The target is a pyridoxamine 5'-phosphate oxidase N-terminal domain-containing protein from Eubacteriales.

Target sequence: MNKAYEFLKGCGTFFYSTVDGDKPRVRPFGFLMMFEDKLYFGMGKQKESFKQTVANPNVELCALNKDNAWIRVRGTAVLDDRQEVMDAVFETSPMLKNIYNEKTGNVLGNFYLKDGYAEIADMRGNFESFTF

Starting antibody Fv, with heavy (HC) and light (LC) chains each numbered sequentially: VH: QITLKESGPTLVKPTQTLTLTCSFSGFGVSIADADIGWIRQPPGKALEWLALIFADDFKFHTTSLKTRLTISKDTSKNQVVLTMTNMDPVDTATYYCARLSHGKHEFGLFYDIWGQGTTVTVSS VL: ELVLTQPPSVSAAPGQKVTISCSGSSSQLVIGYVSWYQQLPGTAPKLLIYDDDERASGIPDRFSGSKSGTSATLGITGLQTGDEADYYCGTFDFRQETWVFGGGTELTVL

Predicted complex (target, then binder):
């Protein structure tokens, strides 16, 4: 069980941060999966977020849960184009298969986080950190 | 022109199983390439989504009715079938089938073609 | 689970403008896109707006849509008596993997 995955999954939407040259960029994402004990996420290969992630793989995910606690998860994004990863993504979220296919023309790029580090905190002074 | 038409019984008794059929028609079209959902509307009430079946046969059901609903395709007849078990008077509604389509955005989904609906009354 | 909340009813005079809100109960609405449906009395729903702000084929430009954060809005200008209908917003809840409709809004043109 990966605590960062469970926290992020529970939030539903998370914000994905990338670097564009020396400037930060951020946007909402909604998909995560655990596969081969790694945390996977993905985006369309045509997106600026994809280009930024490939150019600089230092990324961060952030989300706020219903209890106003938040997580920050950072690491090195590693592109993983293996078919078994894509198959696992589509098994985990069949909706993504409906989105990313030949009929729509959308192509999904999948990454996992290497050297993951997470912090969970709230406004009441609770704090926790861990690696994965 | 693509059309959808619902068919099935207009009256069922409590505890019976309802079976509804959505016929998909139009020049050069096949249910094998379509994503079809079912939506109902009790008299004077809001739309309530029931189920969705993708072109590749993957299925989704509303959580509250998941154990009562079955959705399937019969591609040889160009039809989608909805089955709902253990009918109750509160299930009295107009039942629609509709086609789910994609917009310009990856996550843009919507129902673009609707059938006329079929009214089902559940009564002793 | 995402809930879409709409006002039960709105009204305005012919020729005026009205807006109908659709408020999402969670951040899932930020990821998803809203579509709007018109249901004239005694008829099936019809698509008006998709992708938050795109008009469906044949829909006049006096119908418009927008979304900001967890709230979406349908705008209707130049109201006509033929616009009297129920209006529904809808979106896919990617967390629950279910479709969600709002509760509907009855538009009366007075």
């Amino acid at each position: 069980m990966n605590k960062a995955y469970e926290f992020l999954k529970g939030c539903g939407t998370f914000f994905y941060s990338t670097v564009d040259g020396d400037k930060p960029r951020v946007r909402p994402f909604g998909f995560l999966m655990m596969f081969e004990d790694k945390l996977y996420f993905g985006m369309g290969k045509q997106k600026e977020s994809f280009k930024q992630t490939v150019a600089n793989p230092n990324v961060e995910l952030c989300a706020l849960n219903k209890d106003n606690a938040w997580i920050r998860v950072r690491g090195t994004a590693v592109l993983d184009d293996r078919q078994e990863v894509m198959d696992a993504v589509f098994e985990t979220s069949p909706m993504l298969k409906n989105i990313y296919n030949e009929k729509t023309g959308n192509v999904l790029g999948n990454f996992y986080l290497k050297d993951g580090y997470a912090e969970i905190a709230d406004m009441r002074g609770n704090f926790e950190s861990f690696t994965f | 022109q693509i059309t959808l038409k619902e068919s099935g019984p207009t009256l069922v008794k409590p505890t019976q199983t309802l079976t509804l059929t959505c016929s998909f028609s139009g020049f050069g079209v096949s249910i094998a390439d379509a994503d079809i959902g079912w939506i109902r509307q009790p008299p004077g009430k809001a739309l309530e989504w029931l189920a969705l079946i993708f072109a590749d046969d993957f299925k989704f059901h509303t959580t509250s009715l998941k154990t009562r609903l079955t959705i399937s395709k019969d591609t040889s007849k160009n039809q989608v079938v909805l089955t709902m078990t253990n009918m109750d008077p509160v299930d009295t509604a107009t039942y629609y089938c509709a086609r789910l389509s994609h917009g310009k955005h990856e996550f843009g989904l919507f129902y673009d073609i609707w059938g006329q609906g079929t009214t089902v009354t559940v009564s002793s | 689970e995402l809930v879409l909340t709409q006002p039960p009813s709105v009204s305005a005079a012919p020729g005026q403008k009205v807006t109908i809100s659709c408020s999402g109960s969670s951040s899932q609405l930020v990821i998803g896109y809203v579509s709007w449906y018109q249901q004239l009395p005694g008829t099936a729903p019809k698509l008006l707006i998709y992708d938050d702000d795109e008009r469906a084929s044949g829909i006049p430009d006096r119908f418009s849509g927008s979304k900001s954060g967890t709230s979406a809005t349908l705008g209707i200008t130049g109201l006509q008596t033929g616009d009297e209908a129920d209006y529904y917003c809808g979106t896919f809840d990617f967390r629950q993997e279910t479709w969600v409709f709002g509760g509907g809004t009855e538009l009366t043109v007075l």

All structures and binding outcomes described here are computed predictions, not measurements.

Design 1 combines HC D35H with LC F94N, and its predicted affinity comes out far behind that of the starting antibody, the first incumbent. In the incumbent, HC Asp35 in CDR-H1 hydrogen bonds to target Asn98, while LC Phe94 in CDR-L3 rests against target Met95 and Ile99. All three target residues lie in one short helix. Histidine is bulkier than aspartate and asparagine offers little nonpolar surface, so either could disturb the fit. The variant cannot be placed reliably on the target, which leaves both explanations as inferences.

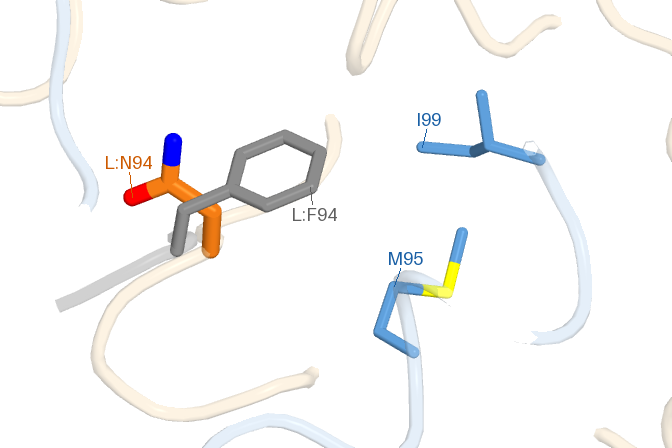
LC F94N beside target Met95 and Ile99, with the old side chain in gray, the new one in orange and target residues in blue. Throughout, dashed lines are the polar contacts of just the one model drawn; the text goes by what most predictions agree on, which may be fewer bonds.

Design 2 carries HC F58L, HC F107I and LC R95I, and the prediction flags affinity as sharply down. Beforehand, HC Phe58 in CDR-H2 touches target Pro94, and HC Phe107 in CDR-H3 lies against target Leu96 and Ile99. LC Arg95 hydrogen bonds to the backbone of target Gly10 and contacts target Gly12. Two aromatic rings and a hydrogen bond donor disappear together, and no dependable binding geometry emerges. This design alone cannot show which loss matters.

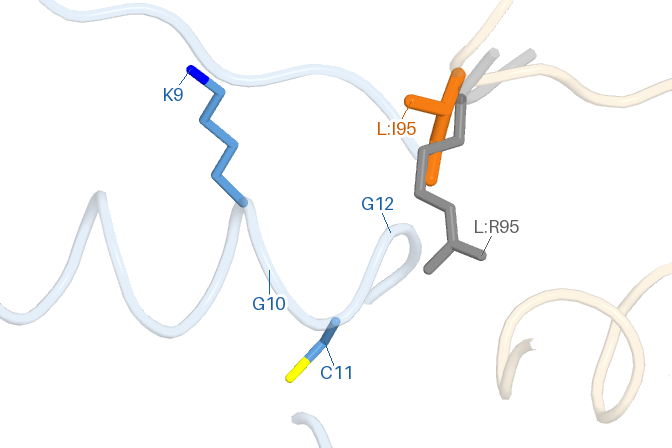
LC R95I near target Lys9, Gly10, Cys11 and Gly12.

Design 3, with HC D35H and LC Q28S, is predicted to bind far less tightly than the incumbent. It alters two hydrogen bonding residues: HC Asp35, the partner of target Asn98, and LC Gln28 in CDR-L1, the partner of target Thr13. Serine may be too short to reach, although the modelled complex is too uncertain to tell. HC His35 now appears in two poor designs, which makes it suspect without isolating it.

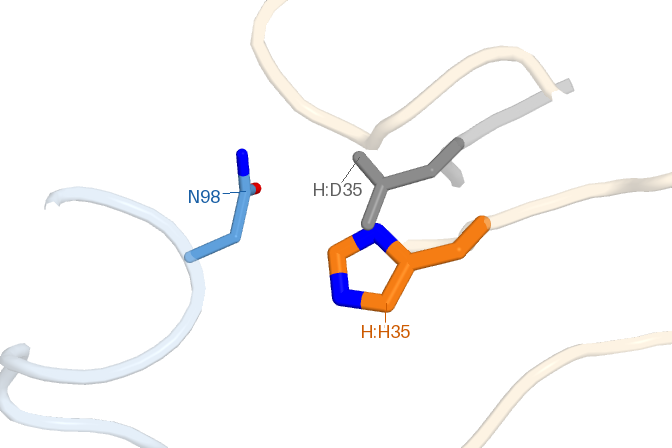
HC D35H beside target Asn98.

Design 4 introduces HC E106K and LC I31V, and the computed outcome is a strongly destabilized complex. In the incumbent, HC Glu106 in CDR-H3 forms a salt bridge with target Lys47, hydrogen bonds to target Tyr100 and touches target Ile99. LC Ile31 sits against target Thr13 and Phe29. The variant has no trustworthy contacts to inspect. Reversing a charge beside a lysine is the more obvious liability, but trimming isoleucine to valine may also cost packing.

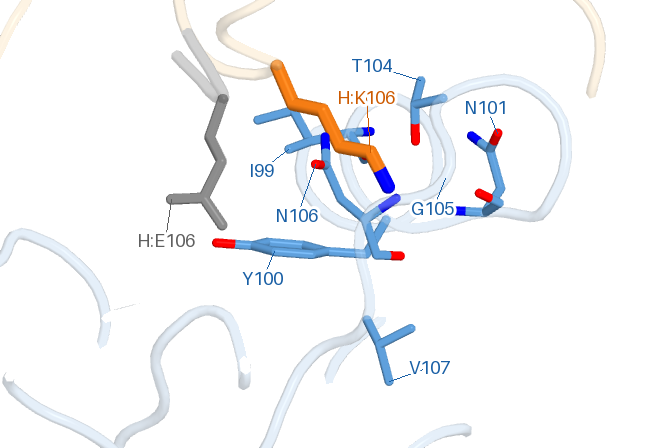
HC E106K laid onto the incumbent's pose, with target residues including Ile99, Tyr100 and Thr104.

In design 5, HC F54Y and HC F107V give a modelled interface that is plausibly much less stable. HC Phe54 in CDR-H2 originally covers target Met95 and Asn98, and tyrosine adds a hydroxyl that needs room and a polar partner. Valine at HC 107 probably cannot reach target Leu96 and Ile99 as the ring does. As in design 2, shrinking HC Phe107 coincides with the loss of a well-defined binding mode.

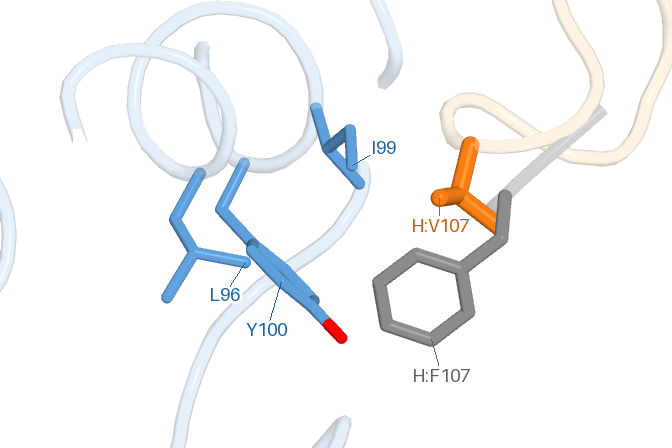
HC F107V laid onto the incumbent's pose, with target Leu96, Ile99 and Tyr100.

Design 6 pairs HC D33Y with LC F94I, which seems to diminish predicted affinity greatly. Tyrosine cannot reproduce the salt bridge between HC Asp33 and target Lys103. Isoleucine keeps LC 94 hydrophobic, but its branched shape may suit target Met95 and Ile99 less well than a flat ring. No reliable complex is available to separate these possibilities.

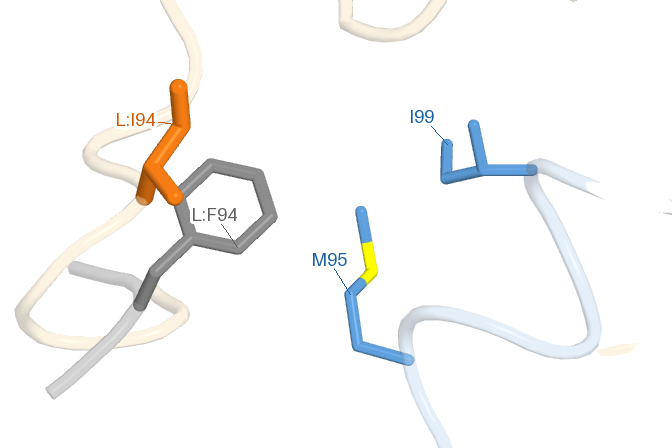
LC F94I beside target Met95 and Ile99.

Design 7 makes HC D35N and LC R95K, and its predicted affinity comes out about even with the incumbent's. Both mutations are conservative, yet both give up a hydrogen bond: HC Asn35 only grazes target Asn98, and LC Lys95 hardly reaches target Gly10. Neither bond therefore appears essential. If histidine at HC 35 is harmful, its bulk is a likelier cause than the missing bond. The starting antibody remains the incumbent.

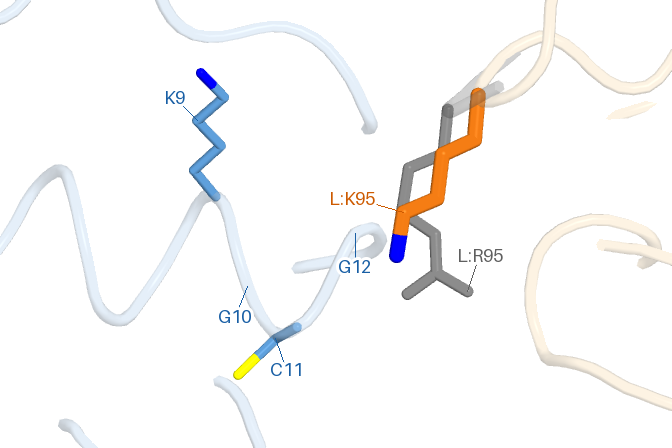
LC R95K near target Lys9 through Gly12.

Design 8 carries HC F54W and HC F58L, and predicted affinity is flagged as sharply up. HC Trp54 meets target Met95 and Asn98, as phenylalanine does, but with a broader ring. HC Leu58 keeps the contact with target Pro94 and adds target Met95.

Elsewhere, HC Asp56 gains a hydrogen bond to target Asn98, while HC Asp35 and His102 lose theirs, and HC Glu106 gains one to the backbone of target Gly44. Better nonpolar coverage of the helix is a reasonable explanation, though neither mutation can take sole credit. Both carry forward, and design 8 becomes the incumbent.

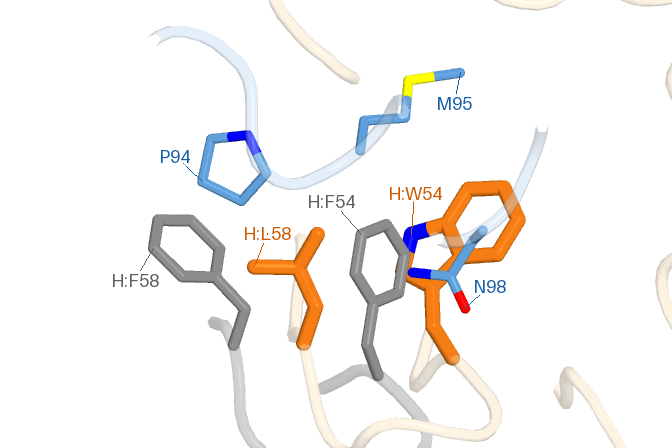
HC F54W and HC F58L with target Pro94, Met95 and Asn98.

Design 9, with HC D56N and LC V30L, is expected to bind about as tightly as the incumbent. HC Asn56 preserves the hydrogen bond to target Asn98, suggesting that this contact needs no negative charge. LC Leu30 in CDR-L1 touches the same strand residues as valine, target Phe15 and Pro28. Similar contacts accompany a similar result, and neither mutation is adopted from this design.

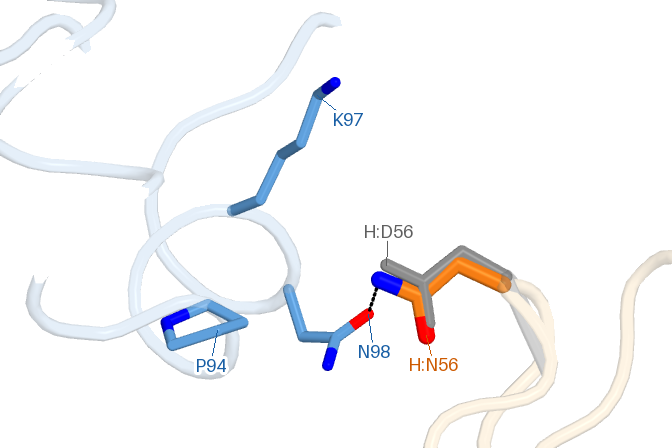
HC D56N with target Pro94, Lys97 and Asn98.

Design 10 introduces LC F94R and LC R95F, which leave the computed stability of the complex essentially unchanged. LC Arg94 loses the contact with target Met95 and finds no consistent partner. LC Phe95 exchanges the hydrogen bond to target Gly10 for packing against target Thr13. Meanwhile, HC Phe107 and LC Glu97 both pick up target Met95, which may compensate. A ring at LC 94 is thus dispensable in at least this setting. Design 8 stays the incumbent.

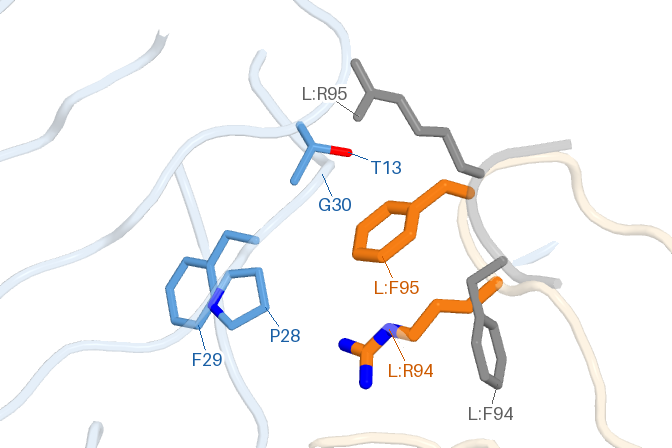
LC F94R and LC R95F, with the incumbent laid onto the new pose, near target Thr13, Pro28, Phe29 and Gly30.

In design 11, HC E106L, LC S27T and LC R95W produce a predicted interface that is plausibly far less stable. The incumbent's HC Glu106 hydrogen bonds to target Tyr100 and the backbone of target Gly44, which a leucine side chain cannot do. LC Ser27 has a backbone hydrogen bond with target Thr13, and LC Arg95 bonds to target Gly10. The variant's placement is unresolved, so blame is uncertain, but both designs that replace HC Glu106 fare badly.

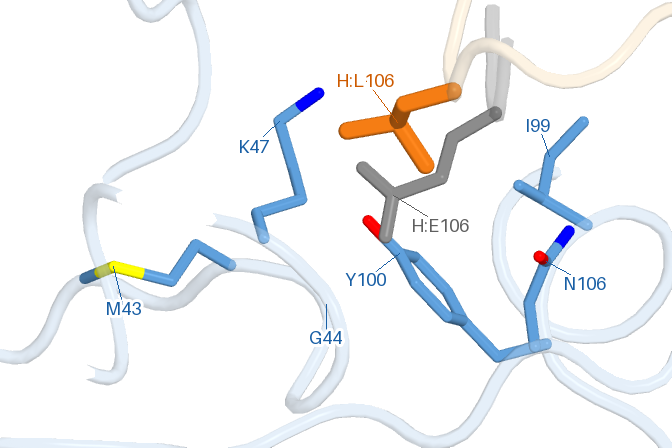
HC E106L laid onto the incumbent's pose, with target residues including Gly44, Lys47 and Tyr100.

Design 12 combines HC W54F with LC R95I and seems to diminish predicted affinity. HC Phe54 still touches target Met95 and Asn98, while LC Ile95 rests on target Gly12 instead of bonding to target Gly10. Three contacts gained in design 8 vanish: HC Asp56 with target Asn98, HC Leu58 with target Met95, and HC Glu106 with target Gly44. These indirect losses may explain the decline, and the incumbent stands.

This variant also differs from design 2 only in having phenylalanine rather than isoleucine at HC 107. It retains a defined binding mode where design 2 does not, which supports a real role for that ring in the model.

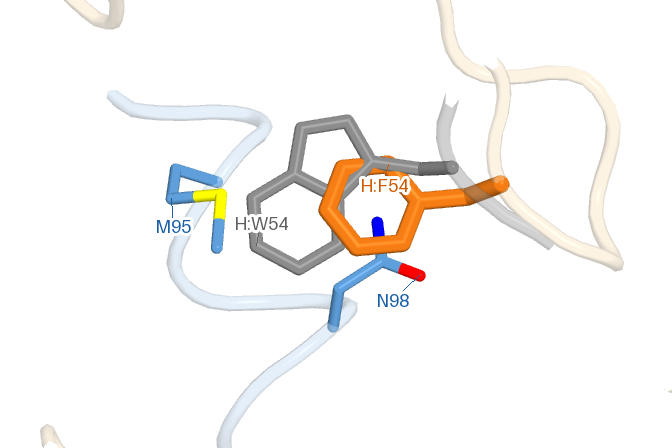
HC W54F beside target Met95 and Asn98.

Design 13 makes HC L58I, LC F94L and LC R95Y, and its predicted affinity comes out far behind the incumbent's. Before the change, HC Leu58 contacts target Pro94 and Met95, LC Phe94 also contacts target Met95, and LC Arg95 bonds to target Gly10. Reshaping two neighbors of the same methionine may be more than the interface can absorb. With no credible structure for the variant complex, the cause stays open.

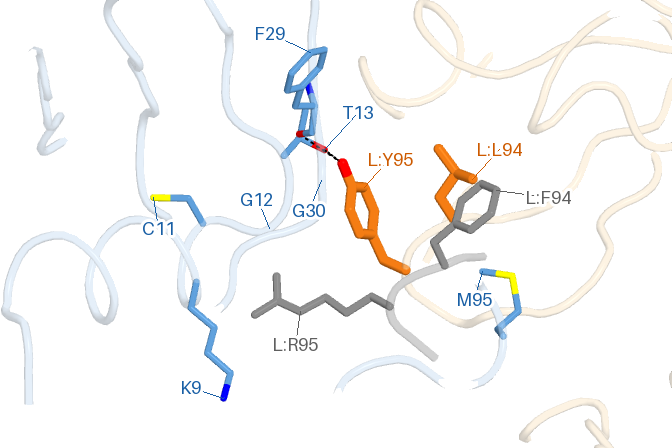
LC R95Y and LC F94L with target residues including Gly12, Thr13, Phe29 and Met95.

Design 14 carries HC D33R, HC W54S and LC R95A, and the prediction flags affinity as up. HC Arg33 keeps a backbone hydrogen bond with target Lys103 but loses the salt bridge. HC Ser54 only brushes target Asn98, and LC Ala95 has no lasting contact with the target. These local losses do not explain the gain.

The surrounding changes offer a clue. HC Asp35 takes back the hydrogen bond to target Asn98 from HC Asp56, HC Leu58 trades target Met95 for target Lys97, and HC Phe60 reaches target Pro94. A small residue at HC 54 may let the helix settle differently against CDR-H2, as an alternative to the fit with tryptophan. All three mutations carry forward in the new incumbent.

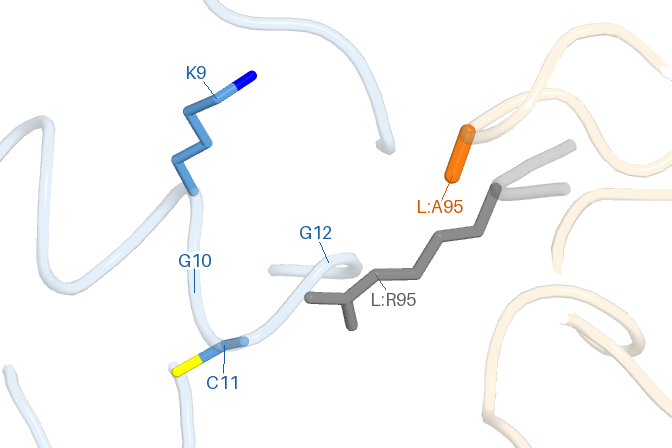
LC R95A near target Lys9 through Gly12.

Design 15, with HC S54T and LC V30L, is predicted to bind more tightly than the incumbent. Threonine adds a methyl group, and the glancing contact of HC 54 with target Asn98 becomes real packing. LC Leu30 touches target Pro28, as valine does. New packing joins HC Leu52 to target Met95, HC Leu109 to target Ile99, and LC Ser27 to target Thr13, although HC Glu106 loses its salt bridge with target Lys47.

LC V30L also appears in the neutral design 9, which hints that threonine contributes more, but the different backgrounds prevent a firm assignment. Both mutations are kept.

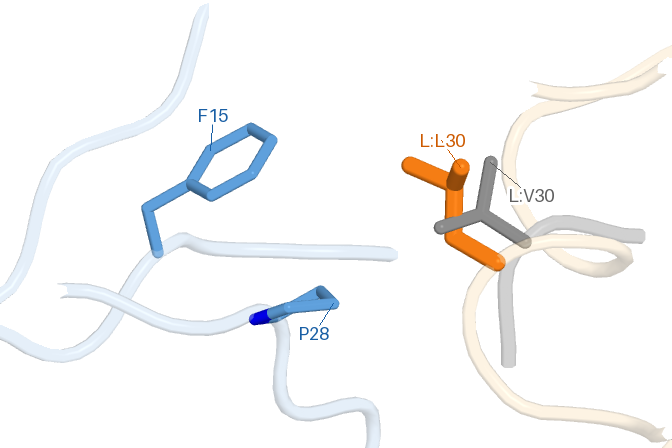
LC V30L beside target Phe15 and Pro28.

Design 15 is the best overall, with a confidently modelled interface and predicted binding far better than that of the starting antibody. Its net mutations are HC D33R, HC F54T, HC F58L, LC V30L and LC R95A.

Final sequence: VH: QITLKESGPTLVKPTQTLTLTCSFSGFGVSIARADIGWIRQPPGKALEWLALITADDLKFHTTSLKTRLTISKDTSKNQVVLTMTNMDPVDTATYYCARLSHGKHEFGLFYDIWGQGTTVTVSS VL: ELVLTQPPSVSAAPGQKVTISCSGSSSQLLIGYVSWYQQLPGTAPKLLIYDDDERASGIPDRFSGSKSGTSATLGITGLQTGDEADYYCGTFDFAQETWVFGGGTELTVL

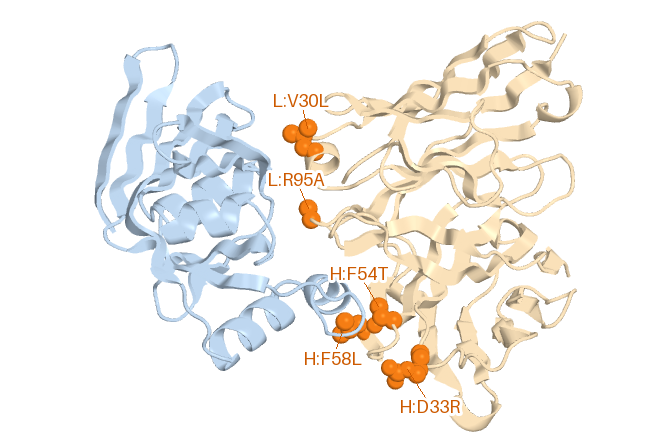
The whole final complex, with the target in pale blue, the binder in pale orange and side chains that differ from the start as orange spheres.

The predictions favor a binder that surrounds the target's Pro94 to Ile99 helix with nonpolar side chains. HC Leu58 and Phe60 cover target Pro94, while HC Leu52, Phe107 and Leu109 join LC Phe92 and Phe94 around target Met95 and Ile99. Beside that helix, the aliphatic LC Leu30 and Ile31 cover the target strand at Pro28 and Phe29.

Polar partners complete the predicted fit. HC Asp35 and His102 hydrogen bond to target Asn98, and HC Asp35 also pairs with target Lys103. LC Ser27 bonds to target Thr13, and LC Glu97 to the backbone of target Met95. Glutamate is favored at HC 106, apparently more for its hydrogen bonds to target Gly44, Gln46 and Tyr100 than for a salt bridge.

HC 54 can accommodate either tryptophan or a small hydroxyl-bearing residue, and neither an acid at HC 33 nor arginine at LC 95 is required. The predictions argue against shrinking HC Phe107 and, less directly because the mutations come in groups, against lysine or leucine at HC 106, histidine at HC 35, and asparagine, isoleucine or leucine at LC 94.